User: How can a nanobody grip a surface where nonpolar side chains, which favor burial, lie among acidic ones, which need water or polar partners? The target is a bacterial DUF1330 domain-containing protein.

Target sequence: MNVENQVQPDPEQIALFVKTEGPVCMVNLLKFKERAEYADGRTTDLTGYEAYSLYATQMRKLVEASGGTFHFTAACVGMLLGKVDEEWDWVGIVEYPSTRAMLEIASSEAFQSIEVHRVAGLKGQLNITTQQSDL

Starting nanobody: QVQLVESGGGLVQPGGSLRLSCAASRSLSSFYEIGWYRQAPGKERESVASHTIMGRTDYADSVKGRFTISRDNAKNTVYLQMNSLKPEDTAVYYCTTWDISERERSWGQGTQVTVSS

Computed backbone of the complex, before any changes:
């Protein structure tokens, strides 16, 4: 099994994503850069985590305003079982009322103003679409 | 089909500025990618600036720090602000989008930018 972290979805991934109906819980497995790297070339002493945190703080507000919820956020502290070439640093579980609600946020001017921090801090991630189960 | 209508091209002196506009017939939230390409005479069409949803904004190395892509979602309009223009920037500039639902790319008709004394 190969695992490839990405920074953005492929066109096919997002086209399939929008077909999912109902609320979704997005499981984010995040890997940060050691040092933040901004696209505009600005000088910074921020770590990747610190830059990503600038994004995440504001993103929480956007998600909550849309009717979504941050269910769980935590640092990854080790692998009890399983092997990967590159371990993730952080996990976040974020619920959106629909995939369309998530896309409306992602295309908004408010999101665009903070996504520069996400890209600056993020080395790569998995973003897994899930739907809550009764188990 | 998405229709894209570009405007704002023209003749400008070296060191000058232009702002290109691209009006889309559909909400910008419909697009996986919005971007600008250019084609100079005798050359292949090349990416100038692009923004992918949940992704990074990318610029060609030759325009970094001088060009800025932006948008006005209320007007369904994409912009390219071009500063410190050089003769090498002379080209036809094309707006492009990739529609999520239809899974297809659309192109504007192009607008000429000429940087000359």
């Amino acid at each position: 099994m190969n695992v490839e972290n990405q920074v953005q979805p492929d066109p096919e991934q997002i086209a399939l994503f929008v077909k999912t109906e109902g609320p979704v819980c997005m499981v984010n497995l995040l890997k940060f850069k050691e040092r933040a790297e901004y696209a505009d070339g600005r000088t910074t002493d921020l770590t990747g985590y610190e830059a990503y945190s600038l994004y995440a703080t504001q993103m929480r507000k956007l998600v909550e305003a849309s009717g979504g919820t941050f269910h769980f956020t935590a640092a990854c502290v080790g692998m009890l079982l399983g092997k990967v070439d590159e371990e993730w640093d952080w996990v976040g579980i974020v619920e959106y009322p629909s995939t369309r609600a998530m896309l409306e946020i992602a295309s908004s001017e408010a999101f665009q103003s903070i996504e520069v921090h996400r890209v600056a801090g993020l080395k790569g991630q998995l973003n897994i679409t899930t739907q809550q189960s009764d188990l | 089909q998405v229709q894209l209508v570009e405007s704002g091209g023209g003749l400008v002196q070296p060191g000058g500025s232009l702002r290109l506009s691209c009006a889309a017939s559909r909400s910008l939230s419909s697009f996986y990618e919005i971007g600008w390409y250019r084609q100079a005479p005798g050359k292949e069409r090349e990416s100038v600036a692009s923004h992918t949803i949940m992704g990074r904004t990318d610029y060609a190395d030759s325009v970094k720090g001088r060009f800025t892509i932006s948008r006005d979602n209320a007007k369904n309009t994409v912009y390219l602000q071009m500063n410190s223009l050089k003769p090498e920037d002379t080209a036809v500039y094309y707006c492009t989008t990739w529609d999520i639902s239809e899974r297809e790319r659309s192109w504007g008709q192009g607008t000429q930018v000429t940087v000359s004394s």

Model: It needs greasy contacts and hydrogen bonds in close alternation. Every structure and binding outcome here is a computational prediction, not a measurement. Numbering runs sequentially along each chain, without an antibody scheme.

Initially, the binder's CDR1 loop meets the target's Pro9 to Ile14 stretch and Glu104. CDR2 reaches the target's Gln8, Met102, Ala106, Glu115 and Arg118, while CDR3 covers its helical Pro11, Ile14, Ala15 and Val18.

User: What does Ser29Asp do, in the binder's CDR1?

Model: It comes out far behind the starting design in the prediction. Ser29 hydrogen-bonds to the target's Glu104, whereas the variant has no reliable placement. Aspartate cannot normally donate that bond, and it may repel the glutamate.

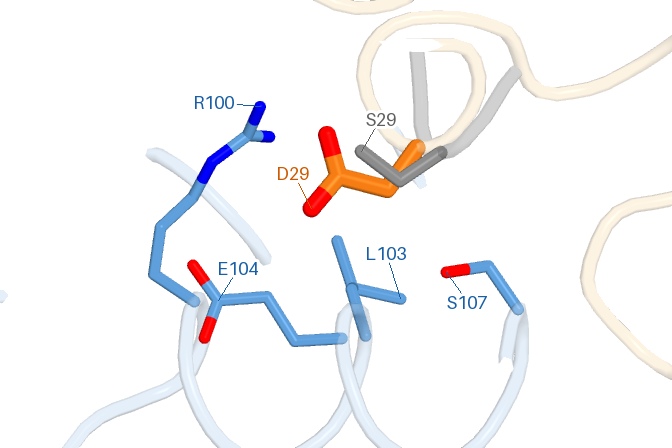
Ser29Asp near target Glu104 and Ser107, with the old side chain gray, the new one orange and target residues blue. These views use one predicted model apiece and draw its polar contacts as dashes; only those that persist from model to model count as bonds in the text.

User: And Ser29Tyr + Met54Arg?

Model: The pair is predicted to diminish binding greatly, and its pose is uncertain. Tyrosine keeps a hydroxyl but holds it much farther out than serine does. In CDR2, arginine puts a charge where Met54 lies against the target's Met102. Either could be responsible.

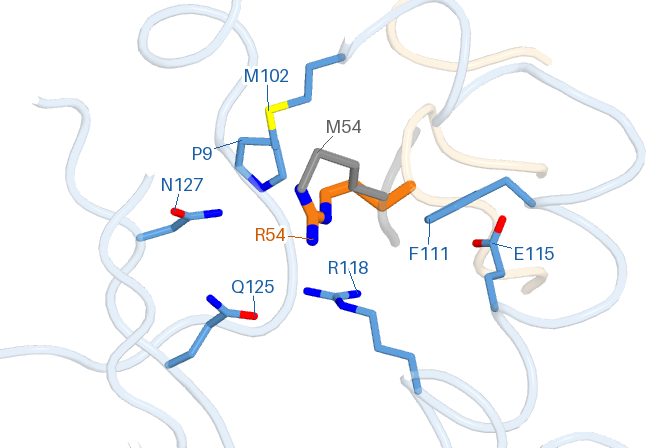
Met54Arg, overlaid on the earlier pose, near target Met102, Glu115 and Arg118.

User: How about Ser29Tyr + Ile53Asp + Arg103Asp?

Model: This is a far poorer predicted binder, with no trustworthy docking. Besides enlarging position 29, it puts an acid where Ile53 touches the target's Ala106. It also reverses the charge of CDR3's Arg103, which forms a salt bridge with the target's Glu12. These effects cannot be separated.

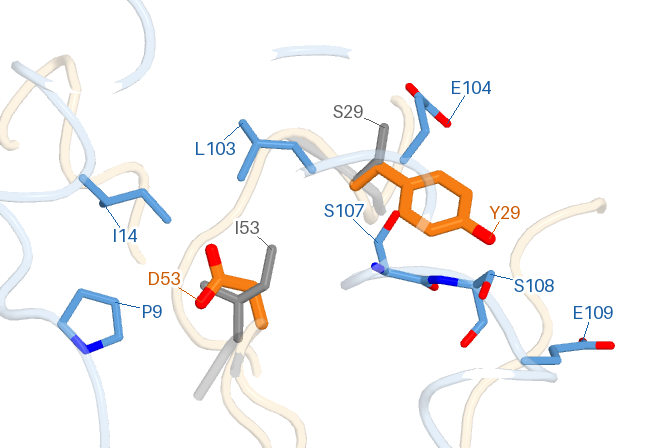
Ile53Asp and Ser29Tyr, overlaid on the earlier pose, near target Ile14, Glu104 and Ser107.

User: What happens with Tyr32Arg in CDR1?

Model: It is computed to be highly unfavorable. Tyr32 hydrogen-bonds to the backbone of the target's Pro9 and rests against Pro9, Asp10, Pro11 and Ile14. The arginine variant finds no definite pose, suggesting that this largely nonpolar patch suits a charge poorly, despite Asp10.

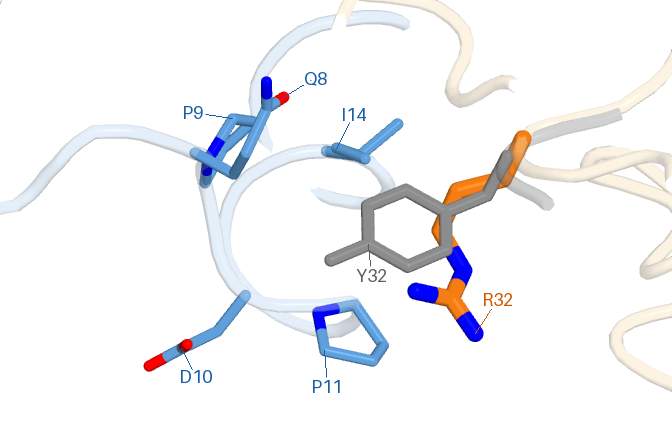
Tyr32Arg beside target Pro9, Asp10, Pro11 and Ile14.

User: And Tyr32Phe + Ile53Val + Ser101Arg?

Model: That design is far inferior by the score and cannot be placed reliably. Phenylalanine lacks the hydroxyl that bonds to the target's Pro9, and valine offers less surface to its Ala106. The binder's Ser101 only grazes the target's Arg100, but arginine there could bring like charges together. No single cause is isolated.

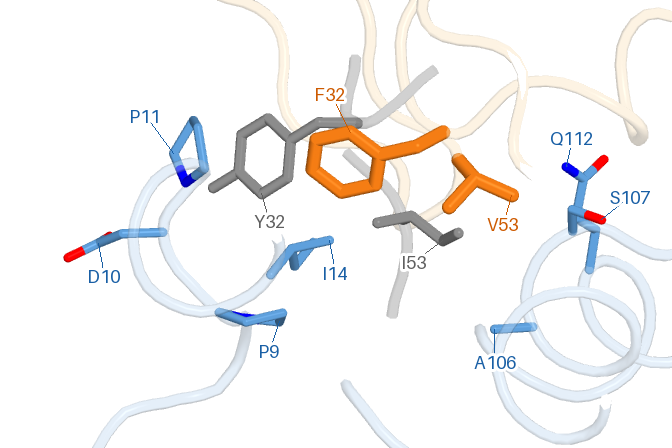
Tyr32Phe and Ile53Val near target Pro9, Pro11 and Ala106.

User: What about Tyr32Asp alone?

Model: Predicted binding diminishes sharply, and no dependable pose emerges. Aspartate removes the ring covering the target's prolines and brings an acid near its Asp10. Since arginine also fares badly, lost nonpolar contact is a plausible shared cause.

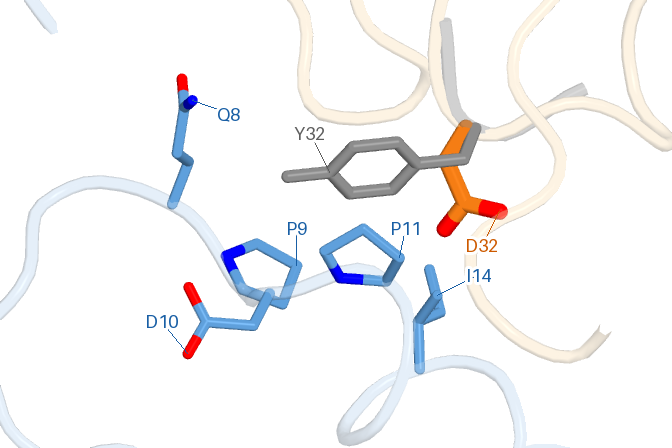
Tyr32Asp, overlaid on the earlier pose, beside target Pro9, Asp10 and Pro11.

User: How does Ser29Thr + Tyr32Gln + Gly55Leu fare?

Model: It falls far behind in the prediction, with its position unresolved. Threonine adds a methyl near the target's Glu104, and glutamine replaces the ring with a polar chain. Leucine adds bulk where CDR2's Gly55 just brushes the target's Gln8, Glu115 and Val119. Any of these might disturb the fit.

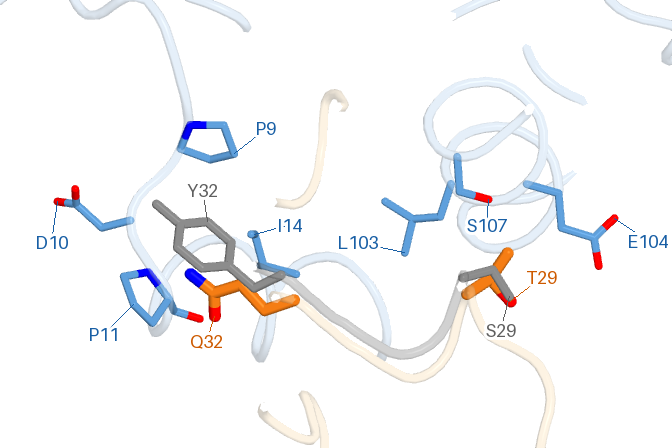
Tyr32Gln and Ser29Thr near target Pro9, Pro11 and Glu104.

User: And Ser29Asn + Ile100Arg + Ser101Thr?

Model: The computed effect is strongly unfavorable, leaving no credible pose. CDR3's Ile100 sits against the target's Ile14 and Val18, where burying arginine would probably be costly. The accompanying substitutions, including one at the serine bonded to the target's Glu104, prevent firm blame.

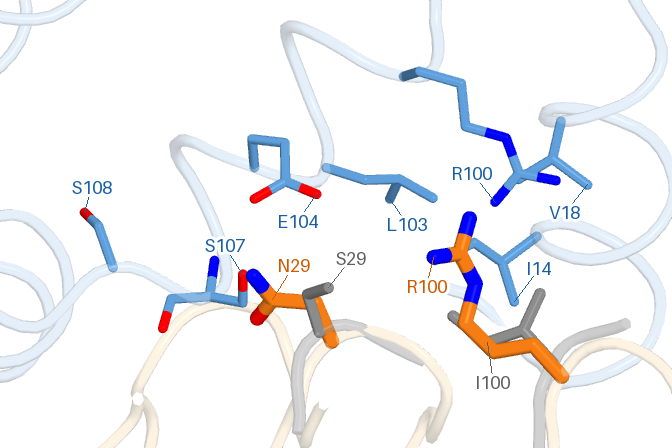
Ile100Arg and Ser29Asn, overlaid on the earlier pose, near target Ile14, Val18 and Glu104.

User: What comes of Tyr32Glu + Ile53Leu + Ile100Trp?

Model: A much poorer predicted binder results, again without a settled placement. Glutamate brings charge to the target's proline patch. Leucine and tryptophan stay hydrophobic but change the shapes facing the target's Ala106 and its Ile14 and Val18, respectively. Their individual effects remain unknown.

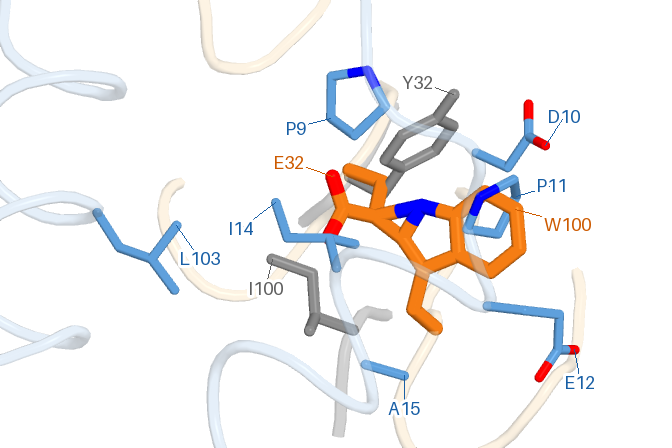
Tyr32Glu and Ile100Trp, overlaid on the earlier pose, near target Asp10, Pro11 and Ile14.

User: What does Ser29Lys do?

Model: It is greatly inferior by the score, so the starting sequence remains the best design so far. Lysine could in principle pair with the target's Glu104, yet no convincing complex appears. With both charges faring badly, serine's small size may matter more here than charge pairing.

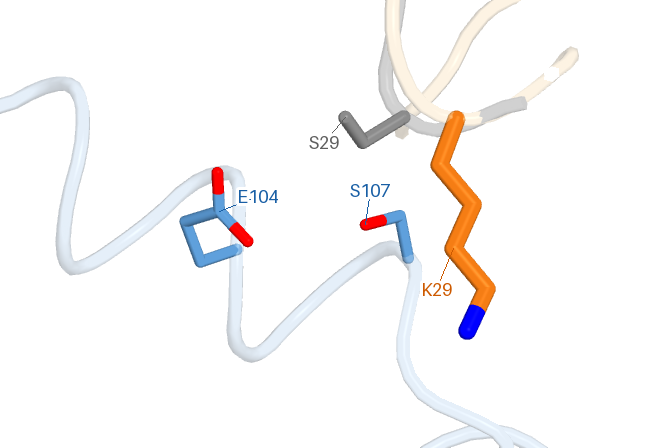
Ser29Lys beside target Glu104 and Ser107.

User: And Tyr32Ile + Asp58Lys?

Model: This pair comes out ahead in the prediction and is carried forward. Ile32 gives up tyrosine's hydrogen bond and lies against the target's Pro11, Ile14 and Ala15. In CDR2, Lys58 touches the target's Gln8, whereas Asp58 has no steady contact.

The pose shifts. The binder's Glu33 and Thr52 now meet the target's Pro11, and Thr52 also meets Ile14. The binder's Ser29 and Asn73 lose their hydrogen bonds, but its Asp72 leaves the similarly charged target Glu109. Nonpolar contact and reduced repulsion may explain the gain, though neither substitution can take sole credit.

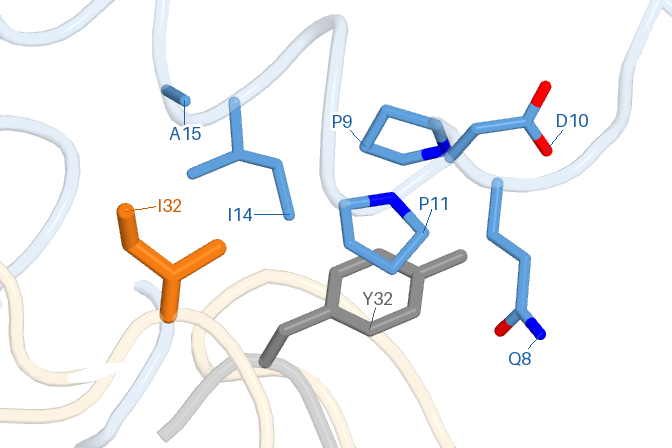
Tyr32Ile among target Pro9, Pro11, Ile14 and Ala15.

User: From there, what about Ile32Met + Met54Leu?

Model: Together they are predicted to diminish binding severely, and the docking becomes uncertain. In the shifted pose, Met54 nestles among the target's Pro9, Ile14, Met102, Leu103 and Ala106. Branched leucine may fit there less well, and flexible methionine may cover the target's Pro11 less snugly than Ile32 does.

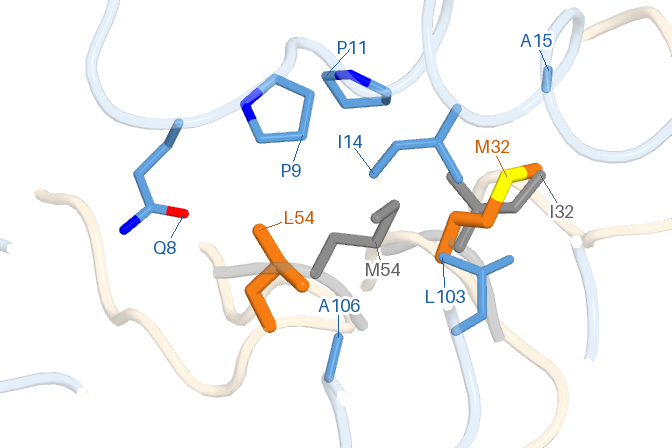
Met54Leu and Ile32Met near target Pro9, Pro11, Ile14 and Ala106.

User: And Glu33Pro + Gly55Met?

Model: They land far behind the best design so far, with no clear predicted pose. Glu33 contacts the target's Pro11, while Gly55 only skims its Gln8. Introducing proline and removing glycine both restrict the backbone, so altered loop shapes are a possible cause.

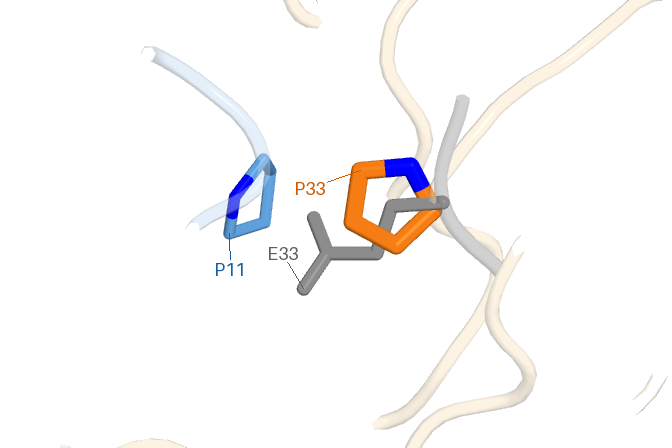
Glu33Pro, overlaid on the earlier pose, beside target Pro11.

User: What about Arg56Lys in CDR2?

Model: It is computed to be favorable and joins the best design so far. Arg56 forms a salt bridge with the target's Glu115, touches Val119 and bonds through its backbone to Gln8. Lys56 instead pairs with the target's Asp10 and leans against Gln8, which now hydrogen-bonds to the backbone of the binder's Gly55.

Meanwhile, the binder's Met54 and Lys58 lose touch with the target's Met102 and Gln8, respectively. The new polar arrangement apparently outweighs those losses.

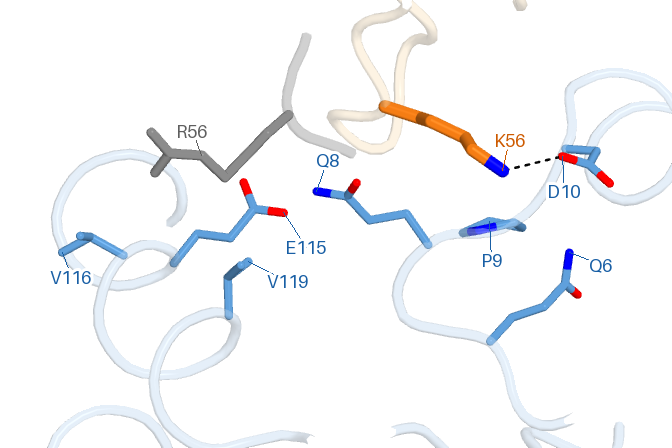
Arg56Lys near target Gln8, Asp10, Glu115 and Val119.

User: How does Met54Leu do by itself?

Model: It is a poorer predicted binder and is not kept. Leucine retains contact with the target's Pro9, Ile14 and Ala106 and gains a backbone hydrogen bond to Gln112, but loses Leu103. The binder also loses the Lys56 salt bridge, the Gly55 hydrogen bond and Ile53's contact with target Ser107. Methionine's unbranched chain may seat the whole loop better.

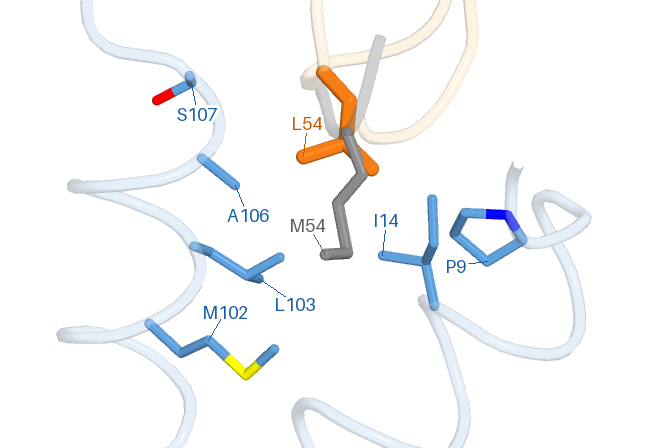
Met54Leu among target Pro9, Ile14, Leu103 and Ala106.

User: And Thr52Ile in CDR2?

Model: By the score it is far inferior, and its placement is unreliable. Thr52 lies against the target's Pro11 and Ile14. Isoleucine swaps a hydroxyl for a larger hydrocarbon group, which may not fit in this particular pose.

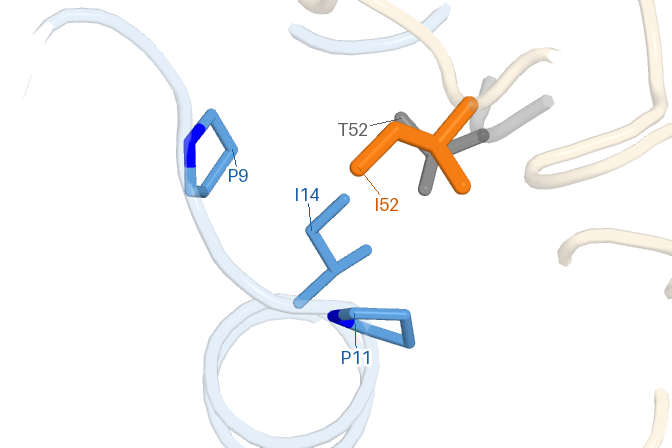
Thr52Ile near target Pro9, Pro11 and Ile14.

User: What about Ile32Tyr + Thr52Ile + Lys56Gly?

Model: This combination is predicted to boost binding and becomes the best design so far. The pose shifts, and Tyr32 again hydrogen-bonds to the target's Pro9 backbone while covering Pro9, Asp10 and Pro11. Ile52 meets the target's Gln8, away from threonine's former partners. Gly56 gives up the salt bridge to Asp10, but its backbone bonds to the target's Glu115.

The binder's Ser29 regains its bond to target Glu104, and His51 engages target Gln112 and Glu115. The binder's Glu33 and Ile53 lose some contacts. Ile52 seems to be tolerated because its surroundings change, but this step cannot divide the credit.

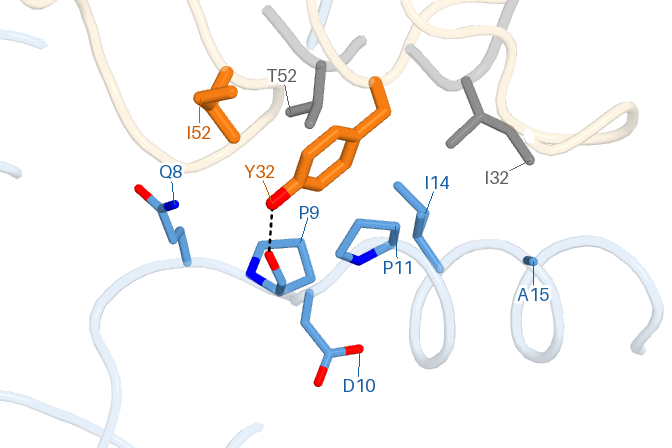
Ile32Tyr and Thr52Ile near target Gln8, Pro9, Asp10 and Pro11.

User: Which design is best overall?

Model: That one, which carries Thr52Ile + Arg56Gly + Asp58Lys relative to the start. It is a far better predicted binder than the starting design, and its interface is modelled with confidence.

Final sequence: QVQLVESGGGLVQPGGSLRLSCAASRSLSSFYEIGWYRQAPGKERESVASHIIMGGTKYADSVKGRFTISRDNAKNTVYLQMNSLKPEDTAVYYCTTWDISERERSWGQGTQVTVSS

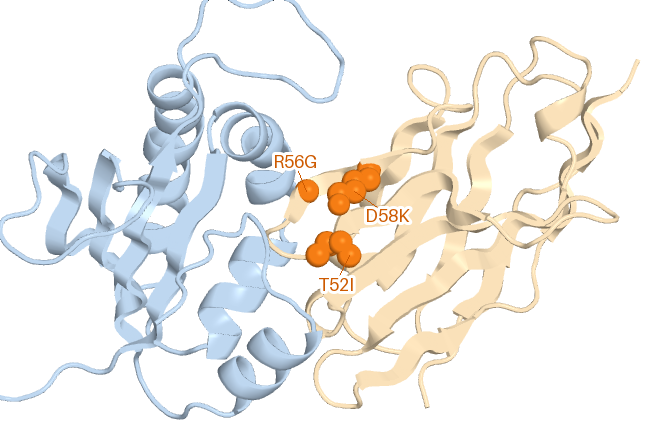
The final complex, with the target pale blue, the binder pale orange and side chains differing from the start as orange spheres.

User: What does this target want from a binder?

Model: The predictions favor nonpolar cover for the target's Pro9 to Val18 stretch. Binder position 32 supplies it as tyrosine, or as isoleucine in a shifted pose, alongside Trp98 and Ile100. Ile53 and flexible Met54 cover the target's Ala106 and Met102.

Around that core, they favor hydrogen bonds from the binder's small Ser29 to target Glu104, and from His51 and the Gly56 backbone to target Glu115. The binder's framework contributes too, with Arg71 and Asn73 bonding to the target's Ser107 backbone, although these residues are untested by substitution.

The predictions disfavor charges at binder positions 29 and 32 and leucine at 54. Positions 52 and 56 appear to depend on the pose, so isoleucine and glycine there are supported only together, in the company of Tyr32 and Lys58.